# Side-chain substitutions in a minibinder against an SMP-30/gluconolactonase/LRE family protein

The site on this SMP-30/gluconolactonase/LRE family protein poses a mixed chemical problem. It combines aromatic side chains and an arginine with loops rich in glycine, alanine and serine, so a binder must cover nonpolar surface while finding partners for the polar groups it buries. All structures and changes in binding described here are computed, and none has been checked by experiment.

Target sequence: MTEYRCTWWEYTGRYSEFVGAVSSPIMRNLETGEELSGADLPDGALWVAGGDPDLYPKGPDGLAICCRIPGGHTWFIDGRASNCTMKDETEHRCWVRHGTVGELIHVDKAGKTCAAGAGSIAATGFHGFLHYGVLRDC

Starting binder sequence: SEEEEELEEIAEKLLKEAKDMSPEEANKYLNSYIEVLYYKGFKEKTIRRFLNEVFKRWLKLQQ

Predicted starting complex, target first:
């Protein structure tokens, strides 16, 4: 079992130098000021989705929050589980996110039971938990 | 594969939309697609390789 302390990042508005290839957006850790390319964010990194936010599921604060999960994948926290069994319920969410930018994020199962099981995350090949700012692989 | 077919469809869309952009505009436009590709479930390694390939194709079309 591996645990990842979540860290908050934001887009700086800067990009790596363009040298015959697409540039990389530069992200800044909100706690430490460390800067990394978005491709190099550690597992458990949290950030607000860039681009058009209307393309992504949003939490109650109107933000679409992303989490880097093991395998190089990105979990959109306020979306649905890949194995959701309640697809016909338009208002259903598999999870509820507690917390916002800069805070300890906690994710619970939302209301009615679906296939994802109580309190666990099953998205993009990842199965685990996000509890009180800690991402845990199970 | 289905992944390769989906990416090729996306590539053709991106190239069409960027055809009249400057190199800087095209680069910025491709970067705006990173989150879309995350949401579609592609992993970082695949996204980086894909966008670099699209940008290389875009450069050749400009010449």
């Amino acid at each position: 079992m591996t645990e990842y302390r979540c860290t908050w990042w934001e887009y700086t508005g800067r990009y790596s130098e363009f040298v015959g290839a697409v540039s990389s957006p530069i992200m800044r850790n909100l706690e430490t000021g460390e800067e990394l390319s978005g491709a190099d964010l550690p597992d458990g990194a949290l950030w607000v989705a860039g681009g058009d936010p209307d393309l992504y599921p949003k939490g109650p604060d109107g933000l679409a929050i992303c989490c880097r999960i093991p395998g190089g994948h990105t979990w959109f926290i306020d979306g649905r589980a890949s194995n959701c069994t309640m697809k016909d319920e338009t208002e259903h969410r598999c999870w509820v996110r507690h917390g916002t930018v800069g805070e300890l994020i906690h994710v619970d199962k939302a209301g009615k039971t679906c296939a994802a099981g109580a309190g666990s995350i099953a998205a993009t090949g990842f199965h685990g938990f996000l509890h009180y700012g800690v991402l845990r692989d199970c | 594969s289905e992944e390769e077919e989906e990416l090729e469809e996306i590539a053709e869309k991106l190239l069409k939309e960027a055809k009249d952009m400057s190199p800087e505009e095209a680069n910025k436009y491709l970067n705006s697609y990173i989150e879309v590709l995350y949401y579609k479930g592609f992993k970082e390694k695949t996204i980086r390789r894909f966008l670099n390939e699209v940008f290389k194709r875009w450069l050749k079309l400009q010449q």

The binder is a 63-residue helical protein that meets the target through its second and third helices and the loop between them. Each candidate is made from, and compared with, the best design so far, called the template. Substitutions always refer to the binder.

## Y39M

Binder Y39, in helix 2, rests against target Y56, P57 and F76. With methionine here, predicted binding is much weaker, and the candidate cannot be placed reliably on the target. A flexible chain is probably a poor substitute for tyrosine among these rings.

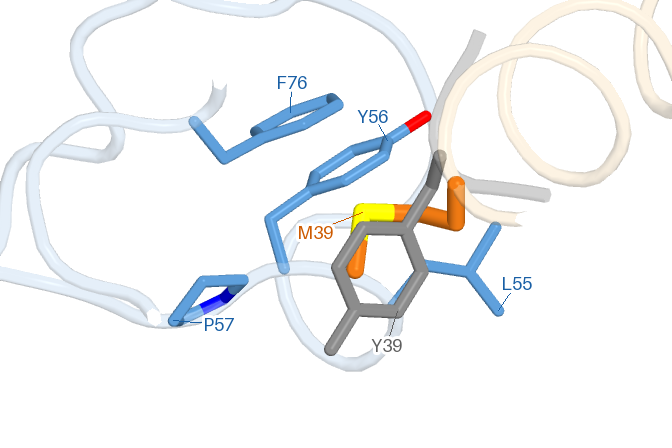
Y39M beside target Y56, P57 and F76, with the old side chain in gray, the new one in orange and target residues in blue. Each close-up shows one of several predicted models, with close polar atoms joined by dashes; some don't hold up in repeat predictions, and the text doesn't count them.

## Y39F

Phenylalanine keeps the ring that meets target Y56, P57 and F76 and removes only the hydroxyl. This candidate is also predicted to bind far worse, again without a dependable binding position. The hydroxyl may matter, but it shows no hydrogen bond to the target, so the contacts leave the loss unexplained.

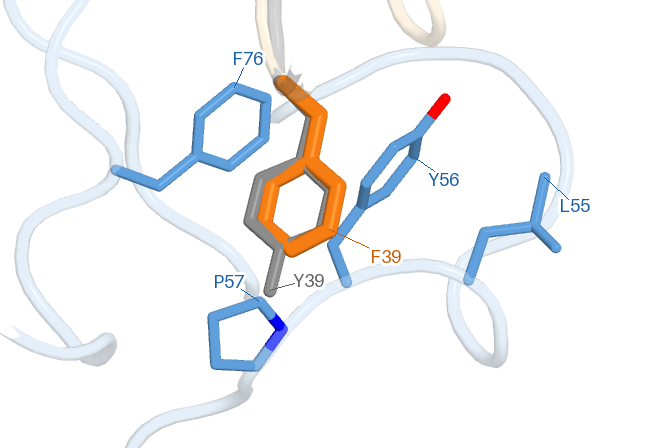
Y39F with target L55, Y56, P57 and F76.

## N27Y

Binder N27, in helix 2, touches target V22 and hydrogen bonds to both the backbone and side chain of target S23. Tyrosine makes predicted binding much weaker. No well-defined complex emerges, which suggests that a bulky ring cannot stand in for a short polar group against this loop.

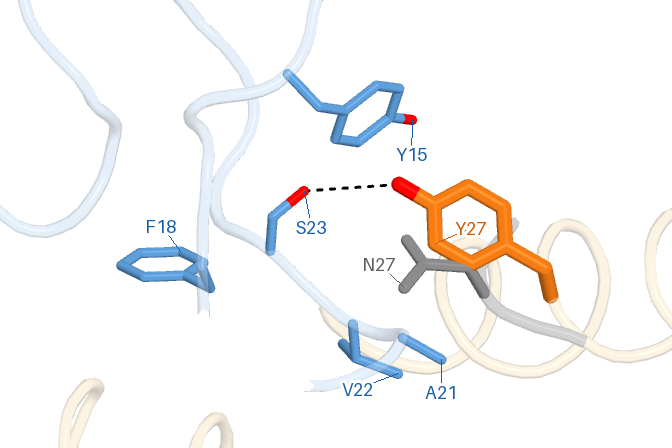
N27Y near target F18, V22 and S23.

## E44D

In helix 3, binder E44 touches target A39, forms a salt bridge with target R68 and shares a backbone hydrogen bond with target G72. Shortening it to aspartate gives weaker predicted binding.

Both polar interactions survive, but the A39 contact goes, as do the contact of binder K43 with target G72 and hydrogen bonds from binder N31 and R48 to target S23 and V22. The shorter chain may reach R68 only by shifting the binder.

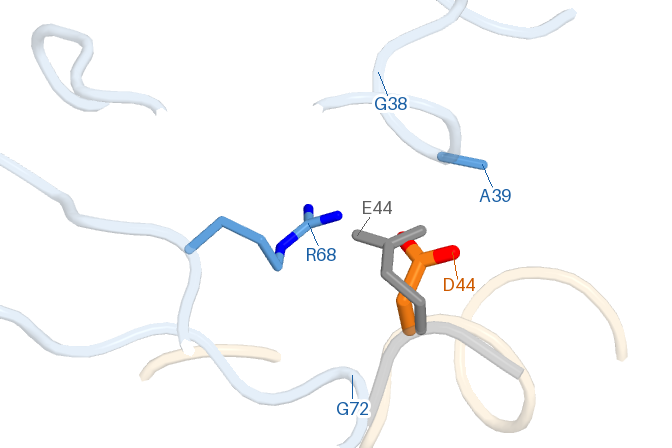
E44D with target A39, R68 and G72.

## N52W

Binder N52, in helix 3, hydrogen bonds to the backbone of target V22. The tryptophan candidate is predicted to bind much worse. Its ring lies against target G20 and A21, but the hydrogen bond is gone. Binder R48 also loses its bonds to the loop backbone, and binder N27 leaves target V22. The added bulk seems to disturb a shared polar network.

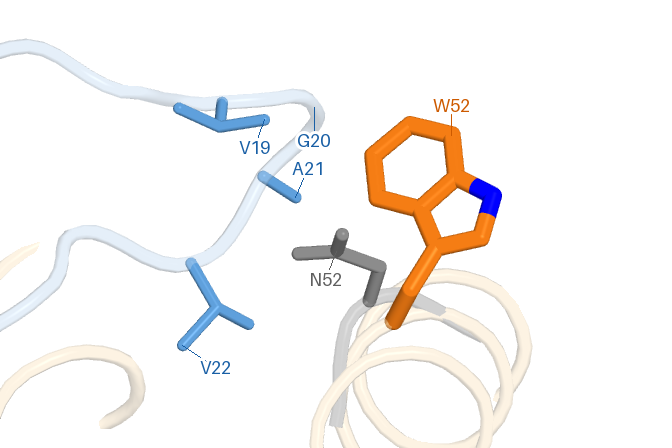
N52W beside target G20, A21 and V22.

## R48H

From helix 3, binder R48 hydrogen bonds to target S24 and to the backbone of target V22 and S23. Predicted binding is far weaker with histidine. H48 makes no lasting contact with the target, and binder N31 and K43 lose interactions too. Histidine probably lacks the reach and multiple donors that let arginine span this loop.

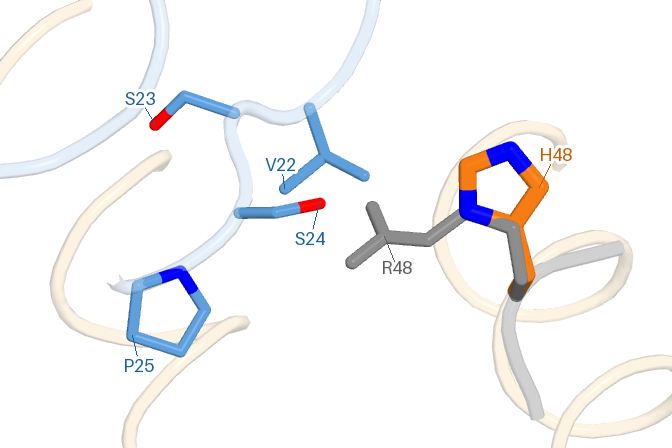
R48H with target V22, S23, S24 and P25.

## N27D

Aspartate replaces binder N27, which touches target V22 and bonds to target S23, with an acid of nearly the same shape. Predicted binding is stronger, and N27D enters the template.

D27 keeps the hydrogen bonds to the S23 backbone and side chain, and now lies against target F18 and S23 instead of V22. A carboxylate is a stronger acceptor than an amide, so it plausibly improves those bonds without adding bulk.

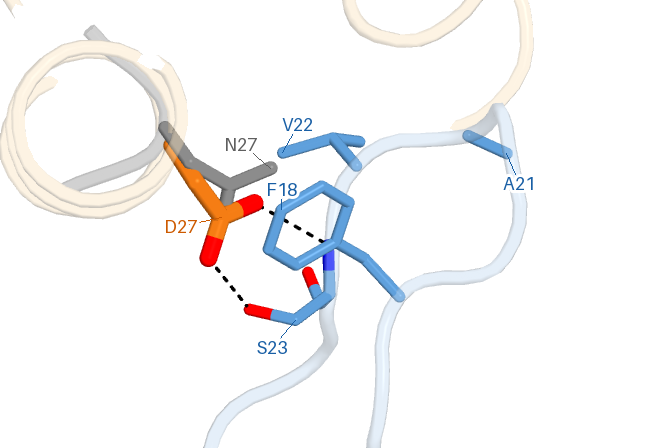
N27D near target F18, V22 and S23.

## V36P

Binder V36, in helix 2, hydrogen bonds through its backbone to target Y56. With proline, the candidate is predicted to bind worse. The bond disappears, P36 only grazes target L55 and Y56, and binder E35 trades its contact with Y56 for one with target Y11. Proline may distort the helix enough to misalign this backbone.

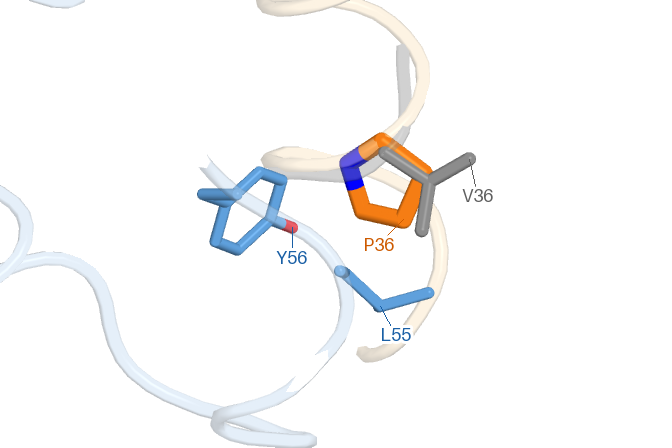
V36P with target L55 and Y56.

## V36L and Y39L

Leucines replace both binder V36, with its backbone bond to target Y56, and binder Y39, which meets target Y56, P57 and F76. Predicted binding is weaker.

L36 merely brushes Y56, and L39 retains P57 and F76 but loses Y56. Binder E35 gains contacts with target G50 and F76. The looser hold on Y56 is a likely cause, although the two substitutions cannot be judged separately.

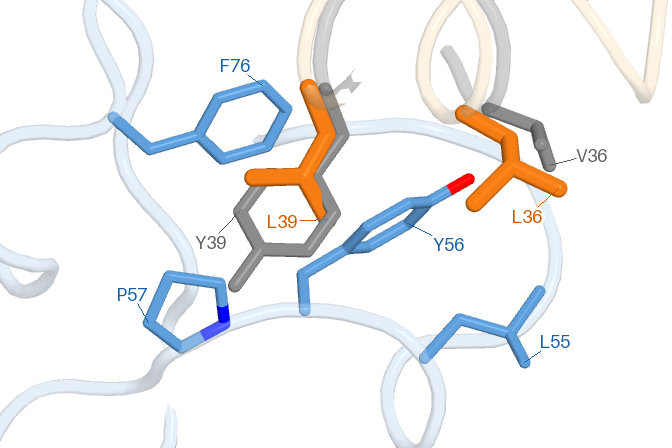
V36L and Y39L with target L55, Y56, P57 and F76.

## Y38D

Binder Y38, in helix 2, sits against target W47, T74 and F76 and hydrogen bonds to target R68. Aspartate leaves the candidate predicted to bind much worse.

D38 hydrogen bonds to T74 and still touches F76, but loses W47 and R68. Binder E44 moves from target A39 toward R68 and T74, while binder I34 and K43 lose contacts. The likely problem is a negative charge placed beside aromatic surface and near the binder's own E44.

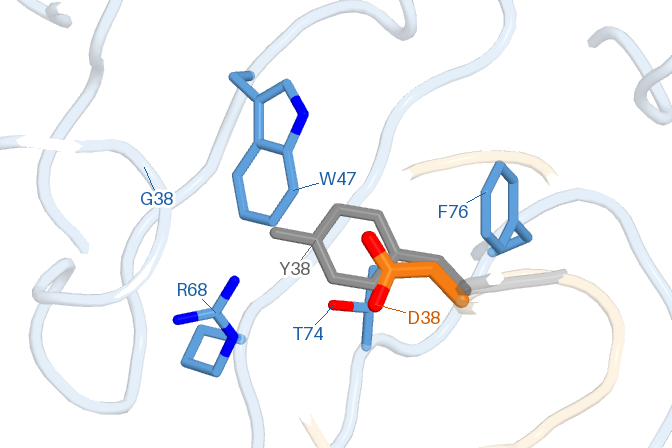
Y38D among target W47, R68, T74 and F76.

## K28R

Binder K28, in helix 2, lies against target Y15. The arginine candidate is predicted to bind better and becomes the template. R28 keeps that contact, while binder E24 gains one with target F18 and binder L59 with target G20. The flat, charged guanidinium group may suit the tyrosine ring and help seat this edge of the interface.

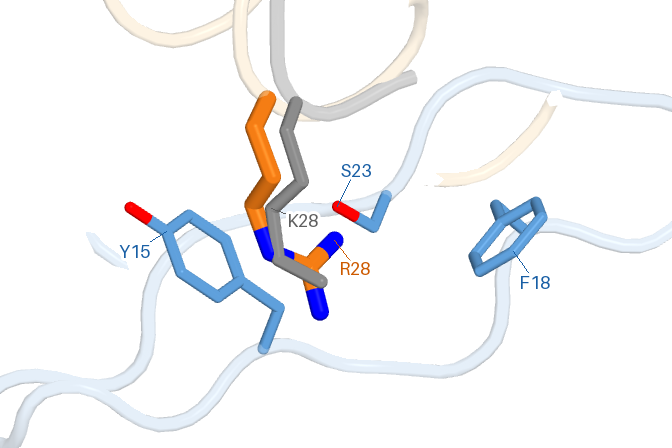
K28R with target Y15, F18 and S23.

## F55K

Binder F55, in helix 3, covers target F18, G20, A21 and V22. Lysine gives weaker predicted binding. It touches A21 and V22 and adds a hydrogen bond to the A21 backbone, but gives up F18 and G20. Binder N52 gains a contact, while binder E24, I34 and R48 lose some. The new bond apparently does not repay the lost nonpolar cover.

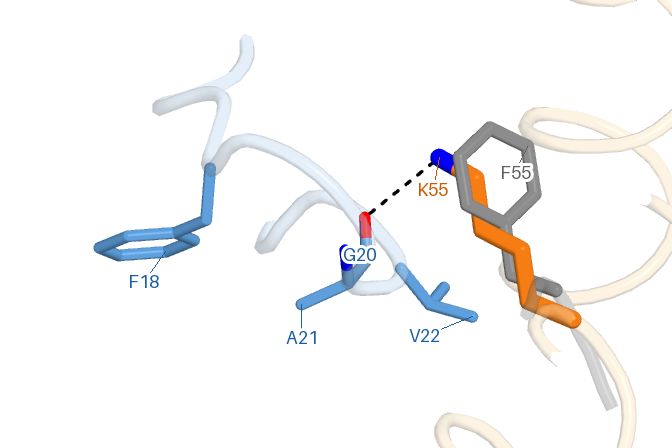
F55K beside target F18, G20, A21 and V22.

## E35D and K43S

Binder E35, in helix 2, hydrogen bonds to target Y11, W47 and the G50 backbone, and lies against target Y11, A49, Y56 and F76. Binder K43, in the loop, touches target H73. With aspartate and serine in their respective places, predicted binding is essentially unchanged, and the template is retained.

D35 keeps the hydrogen bonds despite less contact with Y11 and F76, S43 still touches H73, and binder V36 settles against Y56. Preserving the polar network probably explains the tolerance.

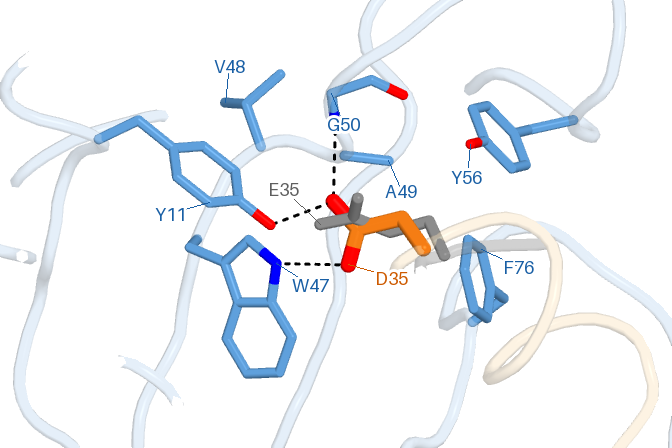
E35D with target Y11, W47, G50 and Y56.

## E35D

Here binder E35, the partner of target Y11, W47 and G50, is shortened alone. The candidate is predicted to bind about as well as the template, which keeps E35. D35 again holds its hydrogen bonds and binder V36 gains contact with target Y56, although binder G41 loses its backbone bond to target H73. Either acid appears to serve, and comparison with the preceding candidate suggests that K43S has little effect.

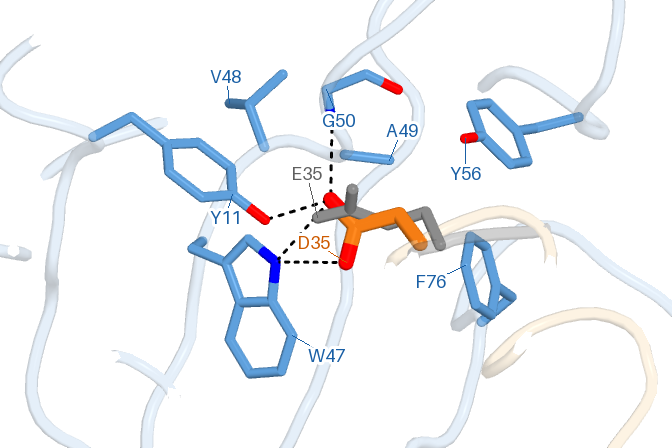
E35D near target Y11, W47, A49 and G50.

## R28Y

Tyrosine replaces binder R28, which rests on target Y15. Predicted binding is much weaker. Y28 hardly reaches Y15, binder E24 and L59 lose the contacts gained with K28R, and binder R48 lies less closely against target S24. Since lysine and arginine both engage Y15, a long, flexible cation seems to suit this position better than a rigid ring.

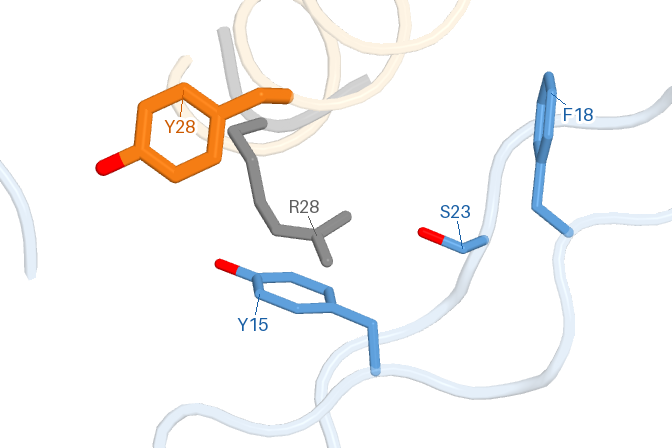
R28Y with target Y15, F18 and S23.

## D27W

Binder D27 touches target F18 and hydrogen bonds to target S23. With tryptophan, the candidate is predicted to bind far worse, and its placement on the target is uncertain. Together with N27Y, this suggests that the position needs a compact acceptor and has no room for a large ring.

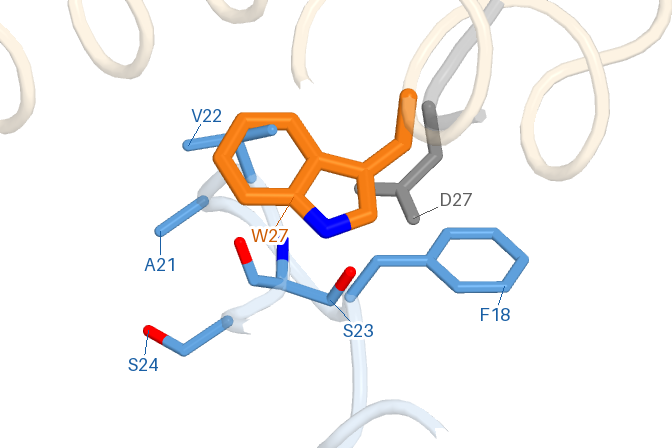
D27W, laid onto the earlier design's pose, near target F18, V22 and S23.

## R49E

Binder R49, in helix 3, has no persistent contact with the target. Reversing its charge leaves predicted binding about the same, and the template stands. E49 does not engage the target either, which probably explains the indifference.

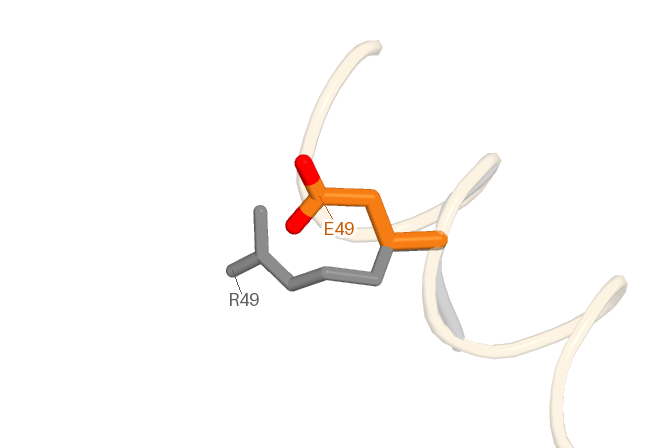
R49E, with no target residue close enough to be drawn.

## Y38A and K56L

Alanine replaces binder Y38, which meets target W47, T74, F76 and R68. Leucine replaces binder K56, a helix 3 residue without regular target contact. Predicted binding is stronger, and both substitutions join the template.

A38 touches only T74, and L56 lightly meets target G20. Binder N52 gains contact with target A21 and V22, while binder E44 and L59 lose contacts with target G72 and G20, respectively. The binder may settle closer along the A21–V22 stretch, but neither substitution can be credited alone. The Y38 ring is dispensable in this pairing, which supports charge as the difficulty with Y38D.

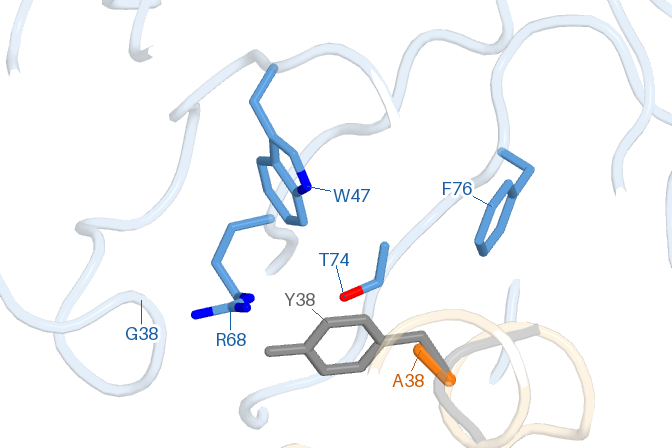
Y38A among target W47, R68, T74 and F76.

## N31Q

Binder N31, in helix 2, touches target Y15 and hydrogen bonds to the backbone and side chain of target S23. The longer glutamine is predicted to bind worse, so N31 stays.

Q31 keeps Y15 and the side-chain bond and reaches target P25, but loses the backbone bond. Binder E24 loses target F18, and binder E35 loses close contact with target Y56 and F76. The extra methylene probably pushes the amide out of register.

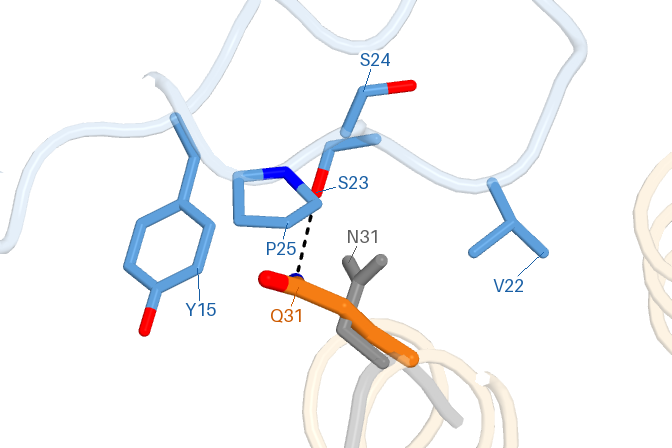
N31Q with target Y15, S23 and P25.

## The final design and what the predictions favor

The best design carries N27D, K28R, Y38A and K56L. It is predicted to bind far better than the starting design, and its interface is modelled with confidence.

Final binder sequence: SEEEEELEEIAEKLLKEAKDMSPEEADRYLNSYIEVLAYKGFKEKTIRRFLNEVFLRWLKLQQ

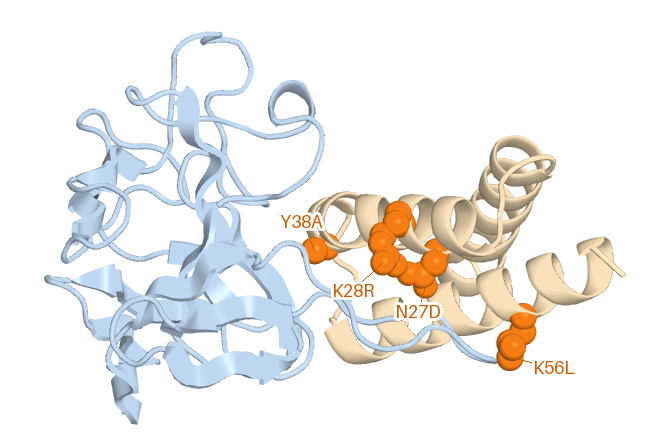
The final complex, with the target in pale blue, the binder in pale orange and side chains that differ from the start as orange spheres.

Along the target loop from V22 to S24, the predictions favor closely fitted polar groups on the binder: aspartate at 27, asparagine at 31 and 52, and arginine at 48. Large rings at 27 or 52, a longer amide at 31 and histidine at 48 all weaken predicted binding.

On the target's aromatic surfaces, they favor binder R28 against target Y15, binder F55 over target F18, A21 and V22, and binder Y39 against target Y56, P57 and F76, where even phenylalanine falls short. Binder position 35 accepts either acid as a partner for target Y11 and W47, whereas position 44 prefers the reach of glutamate toward target R68.

Binder position 38 can be as small as alanine, at least alongside L56, while positions 43 and 49 tolerate the changes tried. The predictions argue against aspartate at 38, tyrosine at 28, lysine at 55 and proline at 36, where valine preserves the backbone bond to target Y56.